# Mutating a minibinder against a DUF721 domain-containing protein

The target is a DUF721 domain-containing protein from a Gemmatimonadota bacterium.

Target sequence: MEEYGVLERVEQLGVLQEWPDIVGDSLSQVTKVRGIDNKTLLIEVRSSAWMMELNMLKNDVLDRVNERFEDIIFERIVFVLAETT

Starting binder sequence: MSEEERRRLIRELIPRFREEVRERVRARLELSEEMRAELERLVEKQARRLQRFLDFAGYLMSEDEMREHVRDRADFEARFIVRHLRRMAAQQ

The predicted pose of the binder on its target:
Amino acid sequence: MEEYGVLERVEQLGVLQEWPDIVGDSLSQVTKVRGIDNKTLLIEVRSSAWMMELNMLKNDVLDRVNERFEDIIFERIVFVLAETT
Amino acid sequence: MSEEERRRLIRELIPRFREEVRERVRARLELSEEMRAELERLVEKQARRLQRFLDFAGYLMSEDEMREHVRDRADFEARFIVRHLRRMAAQQ
């Protein structure tokens, strides 16, 4: 059943696999890919300081993600703050 | 901490950020003259952005939080810069 979205999932898994390399191990401990929808990358952030700075760096982070894949695979990145447990 | 203490900490941490990024990049790459120039350009650009962020939001952070954030920010930048310089070298 490879035709039924397997290529899309392989591309999506590529972002999941590459996220720690893109942002670094430390930042990956406080962020995770929450979802991908219609070329929007949704990132959950568990640190208020990082939430604030990532929003200031939003376009730069988006560019770095797209450069990693040598294509424009996302048009938007959205950061959401995780609830503290 | 007081505003004076915070400003003093930021003046300490920005040079540390610069050096940390340089060290991490040099640990992974032999740098040509062109790559060294690009590294310095990027380090300075990102140091200014970090300083603006800390000036804006540092009052919300403890000293320990600020030190950790700067360290993590250096890791974030160094990983990008290594990748960037490799691509630059490959393109000639």

All structures and binding effects described here are predicted by computation, not measured in a laboratory.

1. The first variant is Gln46→Asn + Arg87→His. Binder Gln46 grazes target Asp60 and Arg64, while Arg87 forms a salt bridge with target Glu70. With these mutations, the starting design is predicted to remain much the better binder. The variant has no reliable docked position. Histidine, shorter and mostly uncharged, may be unable to keep the bridge, though either mutation could be responsible.

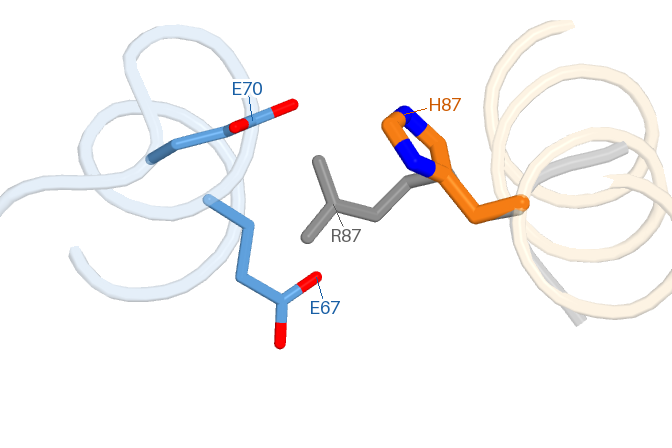
Arg87→His near target Glu67 and Glu70, overlaid on the earlier pose, with the old side chain gray, the new one orange and target residues blue. Only one of the repeated predictions is pictured each time, with dashes for its possible hydrogen bonds; the discussion ignores those that don't recur across predictions.

2. Next comes Arg73→Phe + Arg79→Met. Binder Arg73 rests on target Trp50 and pairs with Glu53; Arg79 pairs with target Asp21 and lies against Gly24. Predicted binding shows a large loss relative to the starting design. No convincing complex emerges, perhaps because two salt bridges are removed at once.

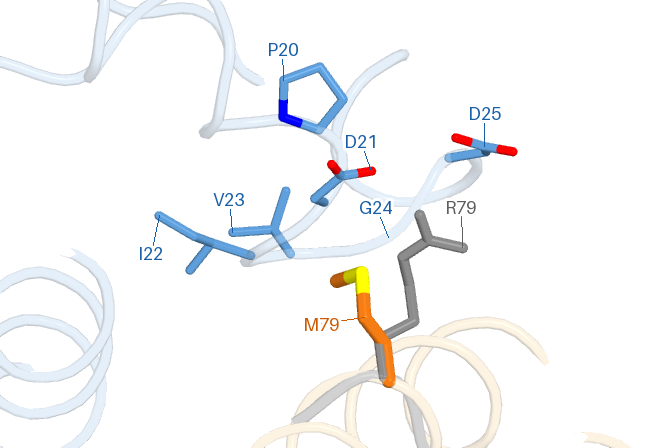
Arg79→Met beside target residues Pro20 to Asp25, overlaid on the earlier pose.

3. Phe53→Tyr + Phe76→Leu alters two aromatic residues. Binder Phe53 packs against target Ala49, Met52, Glu53 and Met56, and Phe76 against target Val23, Leu27 and Arg64. This form is predicted to perform far worse than the starting design. Its placement is uncertain, but an added hydroxyl and a lost ring could each disturb close, largely nonpolar packing.

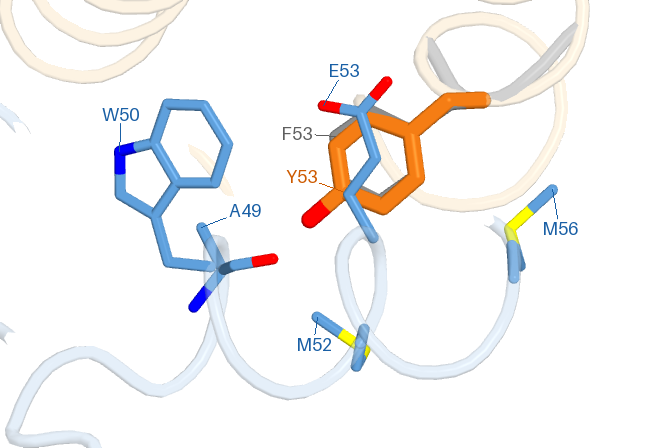
Phe53→Tyr near target Ala49, Met52, Glu53 and Met56, overlaid on the earlier pose.

4. Asp72→Ala changes a binder residue that hydrogen-bonds to target Ser26 and touches Trp50. With it, the starting design is predicted to be outperformed, so this becomes the best design so far. Ala72 still meets Trp50, binder His69 gains a hydrogen bond to that tryptophan, and binder Phe56 reaches target Met52. Burying a carboxylate beside the ring probably costs more than the Ser26 bond repays, and alanine also favors helices.

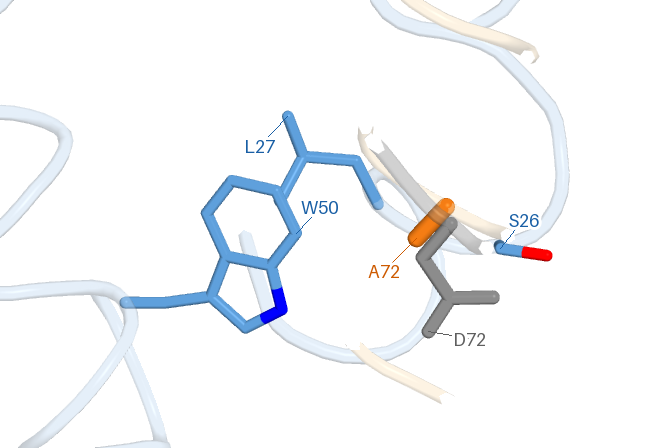
Asp72→Ala with target Ser26, Leu27 and Trp50.

5. In His69→Phe + Arg79→Trp, the binder's histidine has been hydrogen-bonding to and packing on target Trp50 and Glu53, while its arginine now only rests on target Gly24. The computed result is a large loss against the best design so far. No dependable pose is found. Phenylalanine cannot make the histidine's hydrogen bonds, a plausible cause, although tryptophan's bulk may also matter.

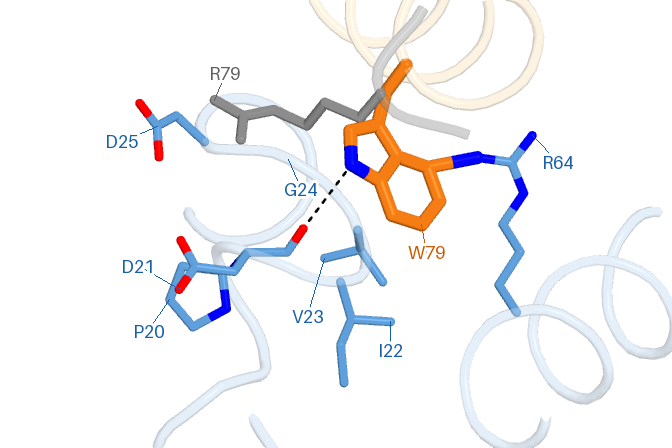
Arg79→Trp with target residues Pro20 to Asp25 and Arg64.

6. Phe53→Gln + Phe80→Arg replaces the binder ring at target Met52 and Met56 and another that lies against target Arg64. This form is expected to bind far worse than the best design so far. It does not dock convincingly. Glutamine is probably a poor partner for methionines, and the new arginine would face a like charge.

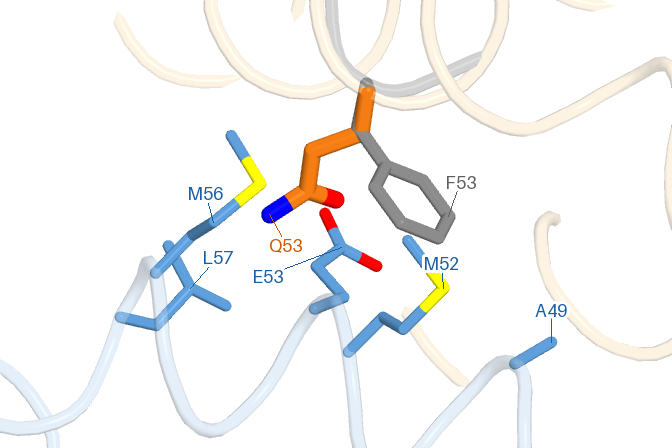
Phe53→Gln near target Met52, Glu53 and Met56, overlaid on the earlier pose.

7. Arg49→Lys + Phe80→Met changes the binder's salt-bridge partner for target Asp60 and, again, its ring against target Arg64. The best design so far is predicted to stay far ahead. Without a trustworthy pose, the reason is tentative: lysine keeps the charge but not arginine's forked hydrogen-bonding group, and methionine offers Arg64 no flat face.

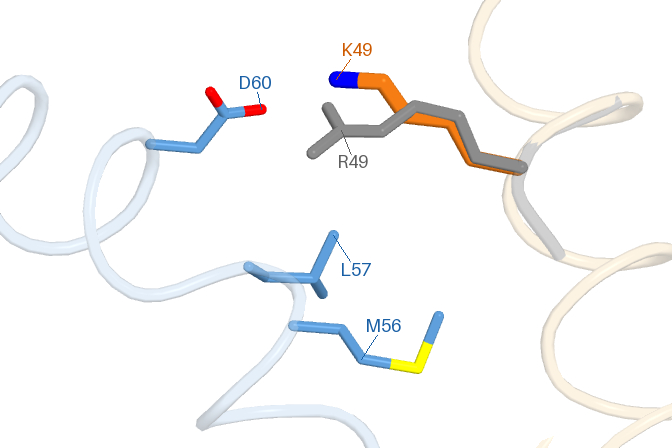
Arg49→Lys near target Met56, Leu57 and Asp60, overlaid on the earlier pose.

8. Next is Asp75→Leu + Arg87→Gln. Binder Asp75 hydrogen-bonds to the backbone of target Asp25, and Arg87 now pairs with target Glu67. Modelled binding falls far below that of the best design so far. Leu75 only brushes target Ser26, and Gln87 scarcely reaches Glu67. Losing both polar attachments probably explains the drop.

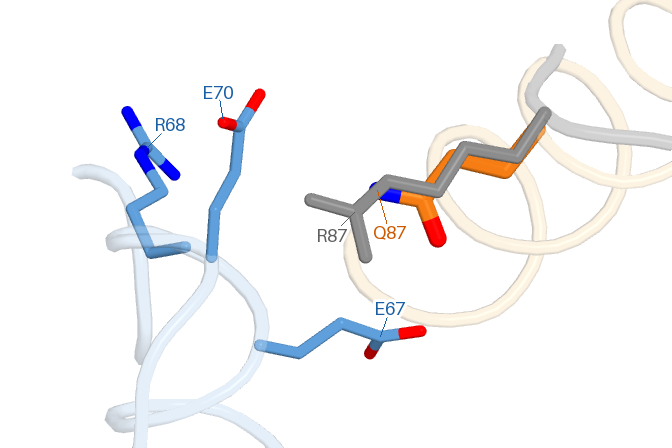
Arg87→Gln with target Glu67, Arg68 and Glu70.

9. Gly58→Ala + Asp75→Glu combines a binder position that has no steady target contact with the one bonded to the backbone of target Asp25. This form is predicted to perform better, and it replaces the best design so far. Glu75 packs on target Gly24 and Asp25 and hydrogen-bonds to the Asp25 and Ser26 backbone and to Ser26 itself. Its longer reach seems to outweigh the nearby negative charge of Asp25. Ala58 remains out of contact but may contribute by steadying its helix.

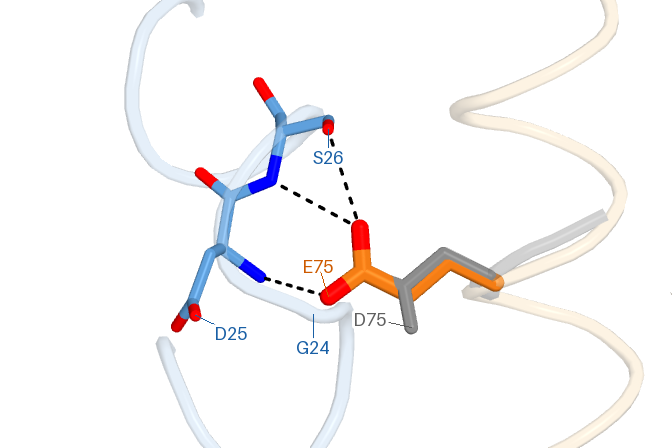
Asp75→Glu with target Gly24, Asp25 and Ser26.

10. Arg49→Trp + Glu75→Arg changes the binder's partner for target Asp60 and that newly introduced glutamate. The best design so far is predicted to remain much the better binder. Trp49 packs on target Met56 but loses the salt bridge, and Arg75 keeps only a hydrogen bond to target Ser26. Arginine might seem suited to the nearby Asp25, but the backbone there probably needs a hydrogen-bond acceptor.

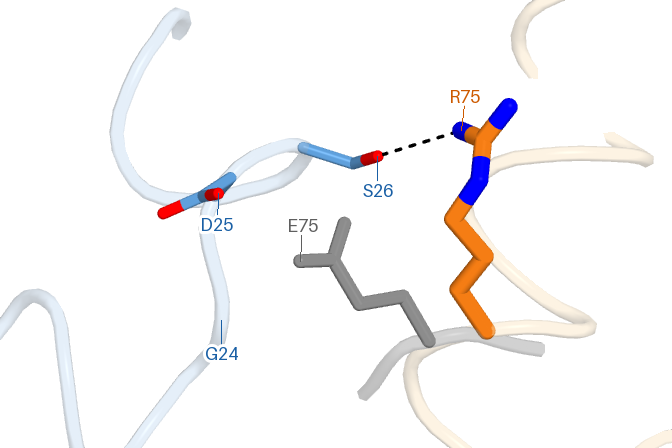
Glu75→Arg with target Gly24, Asp25 and Ser26.

11. Glu75→Asn + Arg79→Gln alters the same glutamate and a binder arginine that now touches target Gly24 and bonds to the backbone of Asp21. The predicted result is a loss relative to the best design so far. Gln79 preserves both contacts, whereas the shorter, neutral Asn75 holds only target Ser26. The missing backbone bonds at position 75 are the likelier cause.

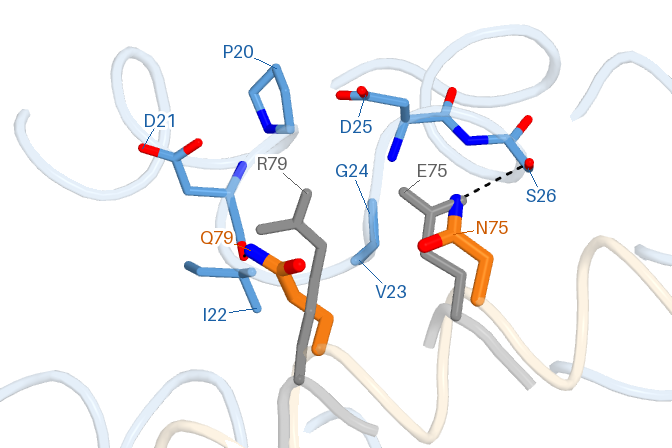
Glu75→Asn + Arg79→Gln with target residues Pro20 to Ser26.

12. In Gln46→Met + Phe80→Trp, the binder's glutamine lightly touches target Asp60 and Arg64, and its phenylalanine packs on Arg64. This form is expected to bind better than the best design so far, and it takes over. Trp80 keeps the packing and adds a hydrogen bond to target Glu67, which its ring NH makes possible. Met46 only grazes Arg64, so tryptophan is the more likely contributor, though it is not tested alone.

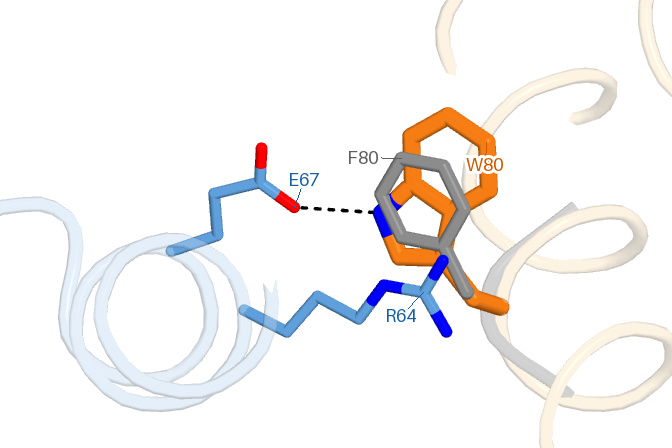
Phe80→Trp with target Arg64 and Glu67.

13. Phe53→Ile + Phe56→Met replaces two binder rings that share target Met52, with Phe53 also covering target Ala49, Glu53 and Met56. The best design so far is predicted to keep a wide lead. Both new side chains pack only on target Met56, and binder His69 and Arg73 lose some packing, despite a few gains elsewhere. Being nonpolar is apparently not enough if the side chains leave Met52.

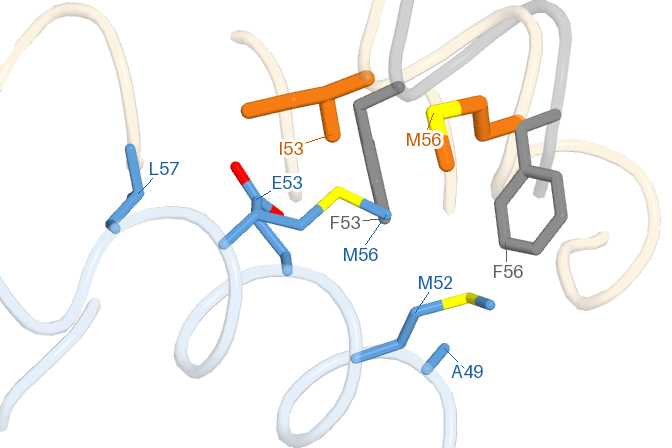
Phe53→Ile + Phe56→Met with target Ala49, Met52, Glu53, Met56 and Leu57.

14. Phe53→Trp + Phe56→Leu revisits the same two binder rings at target Met52. Computed binding shows a large loss against the best design so far. Trp53 meets only target Glu53 and Met56, and Leu56 has no steady contact. Again neither holds Met52, suggesting that shape matters more here than added size.

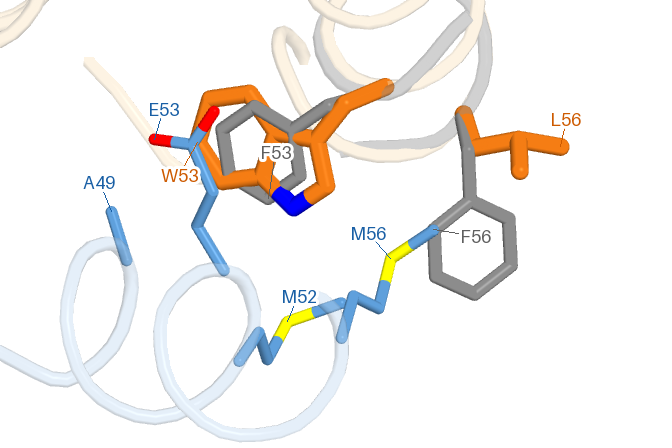
Phe53→Trp + Phe56→Leu with target Ala49, Met52, Glu53 and Met56.

15. Next is Leu50→Met + Phe76→Val. Binder Leu50 hardly touches target Glu53, while Phe76 sits among target Val23, Leu27 and Arg64. This form is predicted to perform far worse than the best design so far. No reliable complex forms. Valine, like leucine earlier, may be too small to fill the space of Phe76.

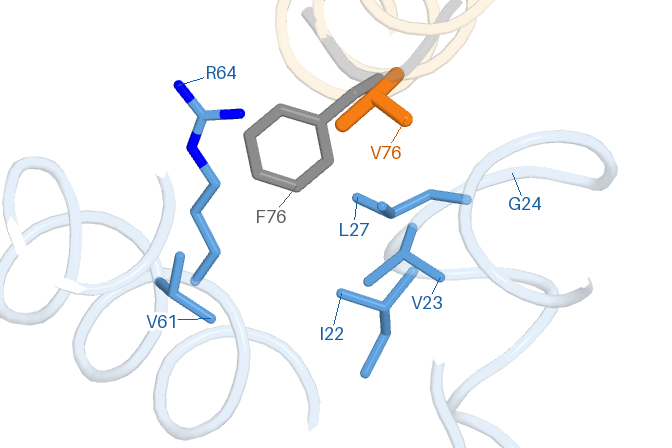
Phe76→Val near target Val23, Leu27, Val61 and Arg64, overlaid on the earlier pose.

16. Leu50→Phe + Arg79→Ile changes that same leucine and a binder arginine that now rests on target Gly24, bonds to the Asp21 backbone and forms salt bridges with Asp21 and Asp25. The best design so far is predicted to be outperformed, and both mutations are kept. Phe50 just brushes target Glu53, and Ile79 skims target residues Asp21 to Gly24, so their own contacts do not explain the gain. A shift in fit may help: binder Ala72 reaches target Leu27, and Phe76 reaches target Leu57 and Val61, although binder Phe53 and His69 lose some contacts.

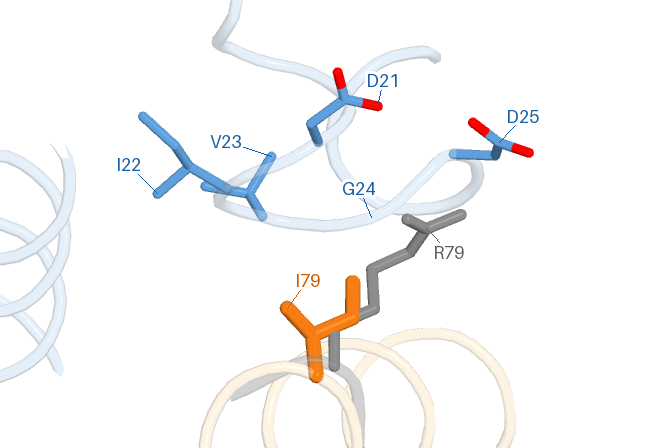
Arg79→Ile with target residues Asp21 to Asp25.

The overall best design carries Gln46→Met + Leu50→Phe + Gly58→Ala + Asp72→Ala + Asp75→Glu + Arg79→Ile + Phe80→Trp. It is predicted to bind far better than the starting design, with a confidently modelled interface.

Final binder sequence: MSEEERRRLIRELIPRFREEVRERVRARLELSEEMRAELERLVEKMARRFQRFLDFAAYLMSEDEMREHVRARAEFEAIWIVRHLRRMAAQQ

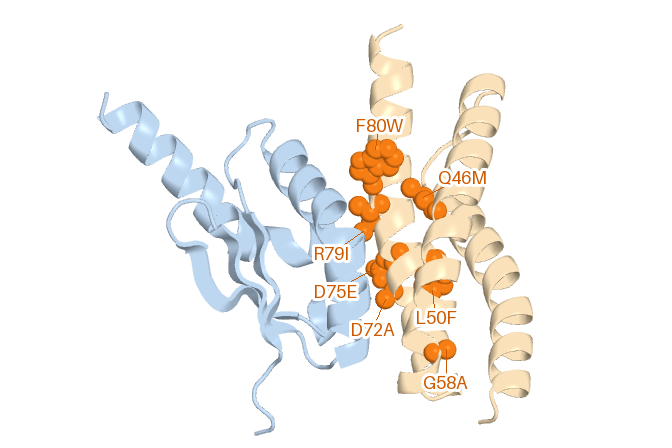
The final complex, with the target pale blue, the binder pale orange and side chains that differ from the start as orange spheres.

The predictions favor a binder that covers two largely nonpolar patches with phenylalanines: Phe53 and Phe56 at target Met52, and Phe76 among target Val23, Leu27, Leu57 and Val61. They also favor small, uncharged Ala72 against target Trp50, the acceptor Glu75 at the backbone of target Asp25 and Ser26, and Trp80 lying on target Arg64 while bonding to Glu67. Around these, binder His69 and Arg73 engage target Glu53, Arg49 pairs with target Asp60, and Arg87 with target Glu67. The salt bridges at binder position 79 appear dispensable.

The predictions disfavor replacing those three phenylalanines, removing the ring at binder position 80, placing aspartate at 72, or giving up the carboxylate at 75. Variants that replace Arg49, His69, Arg73 or Arg87 also fare poorly. Only Asp72→Ala is tested alone, so the other preferences are inferences from paired mutations.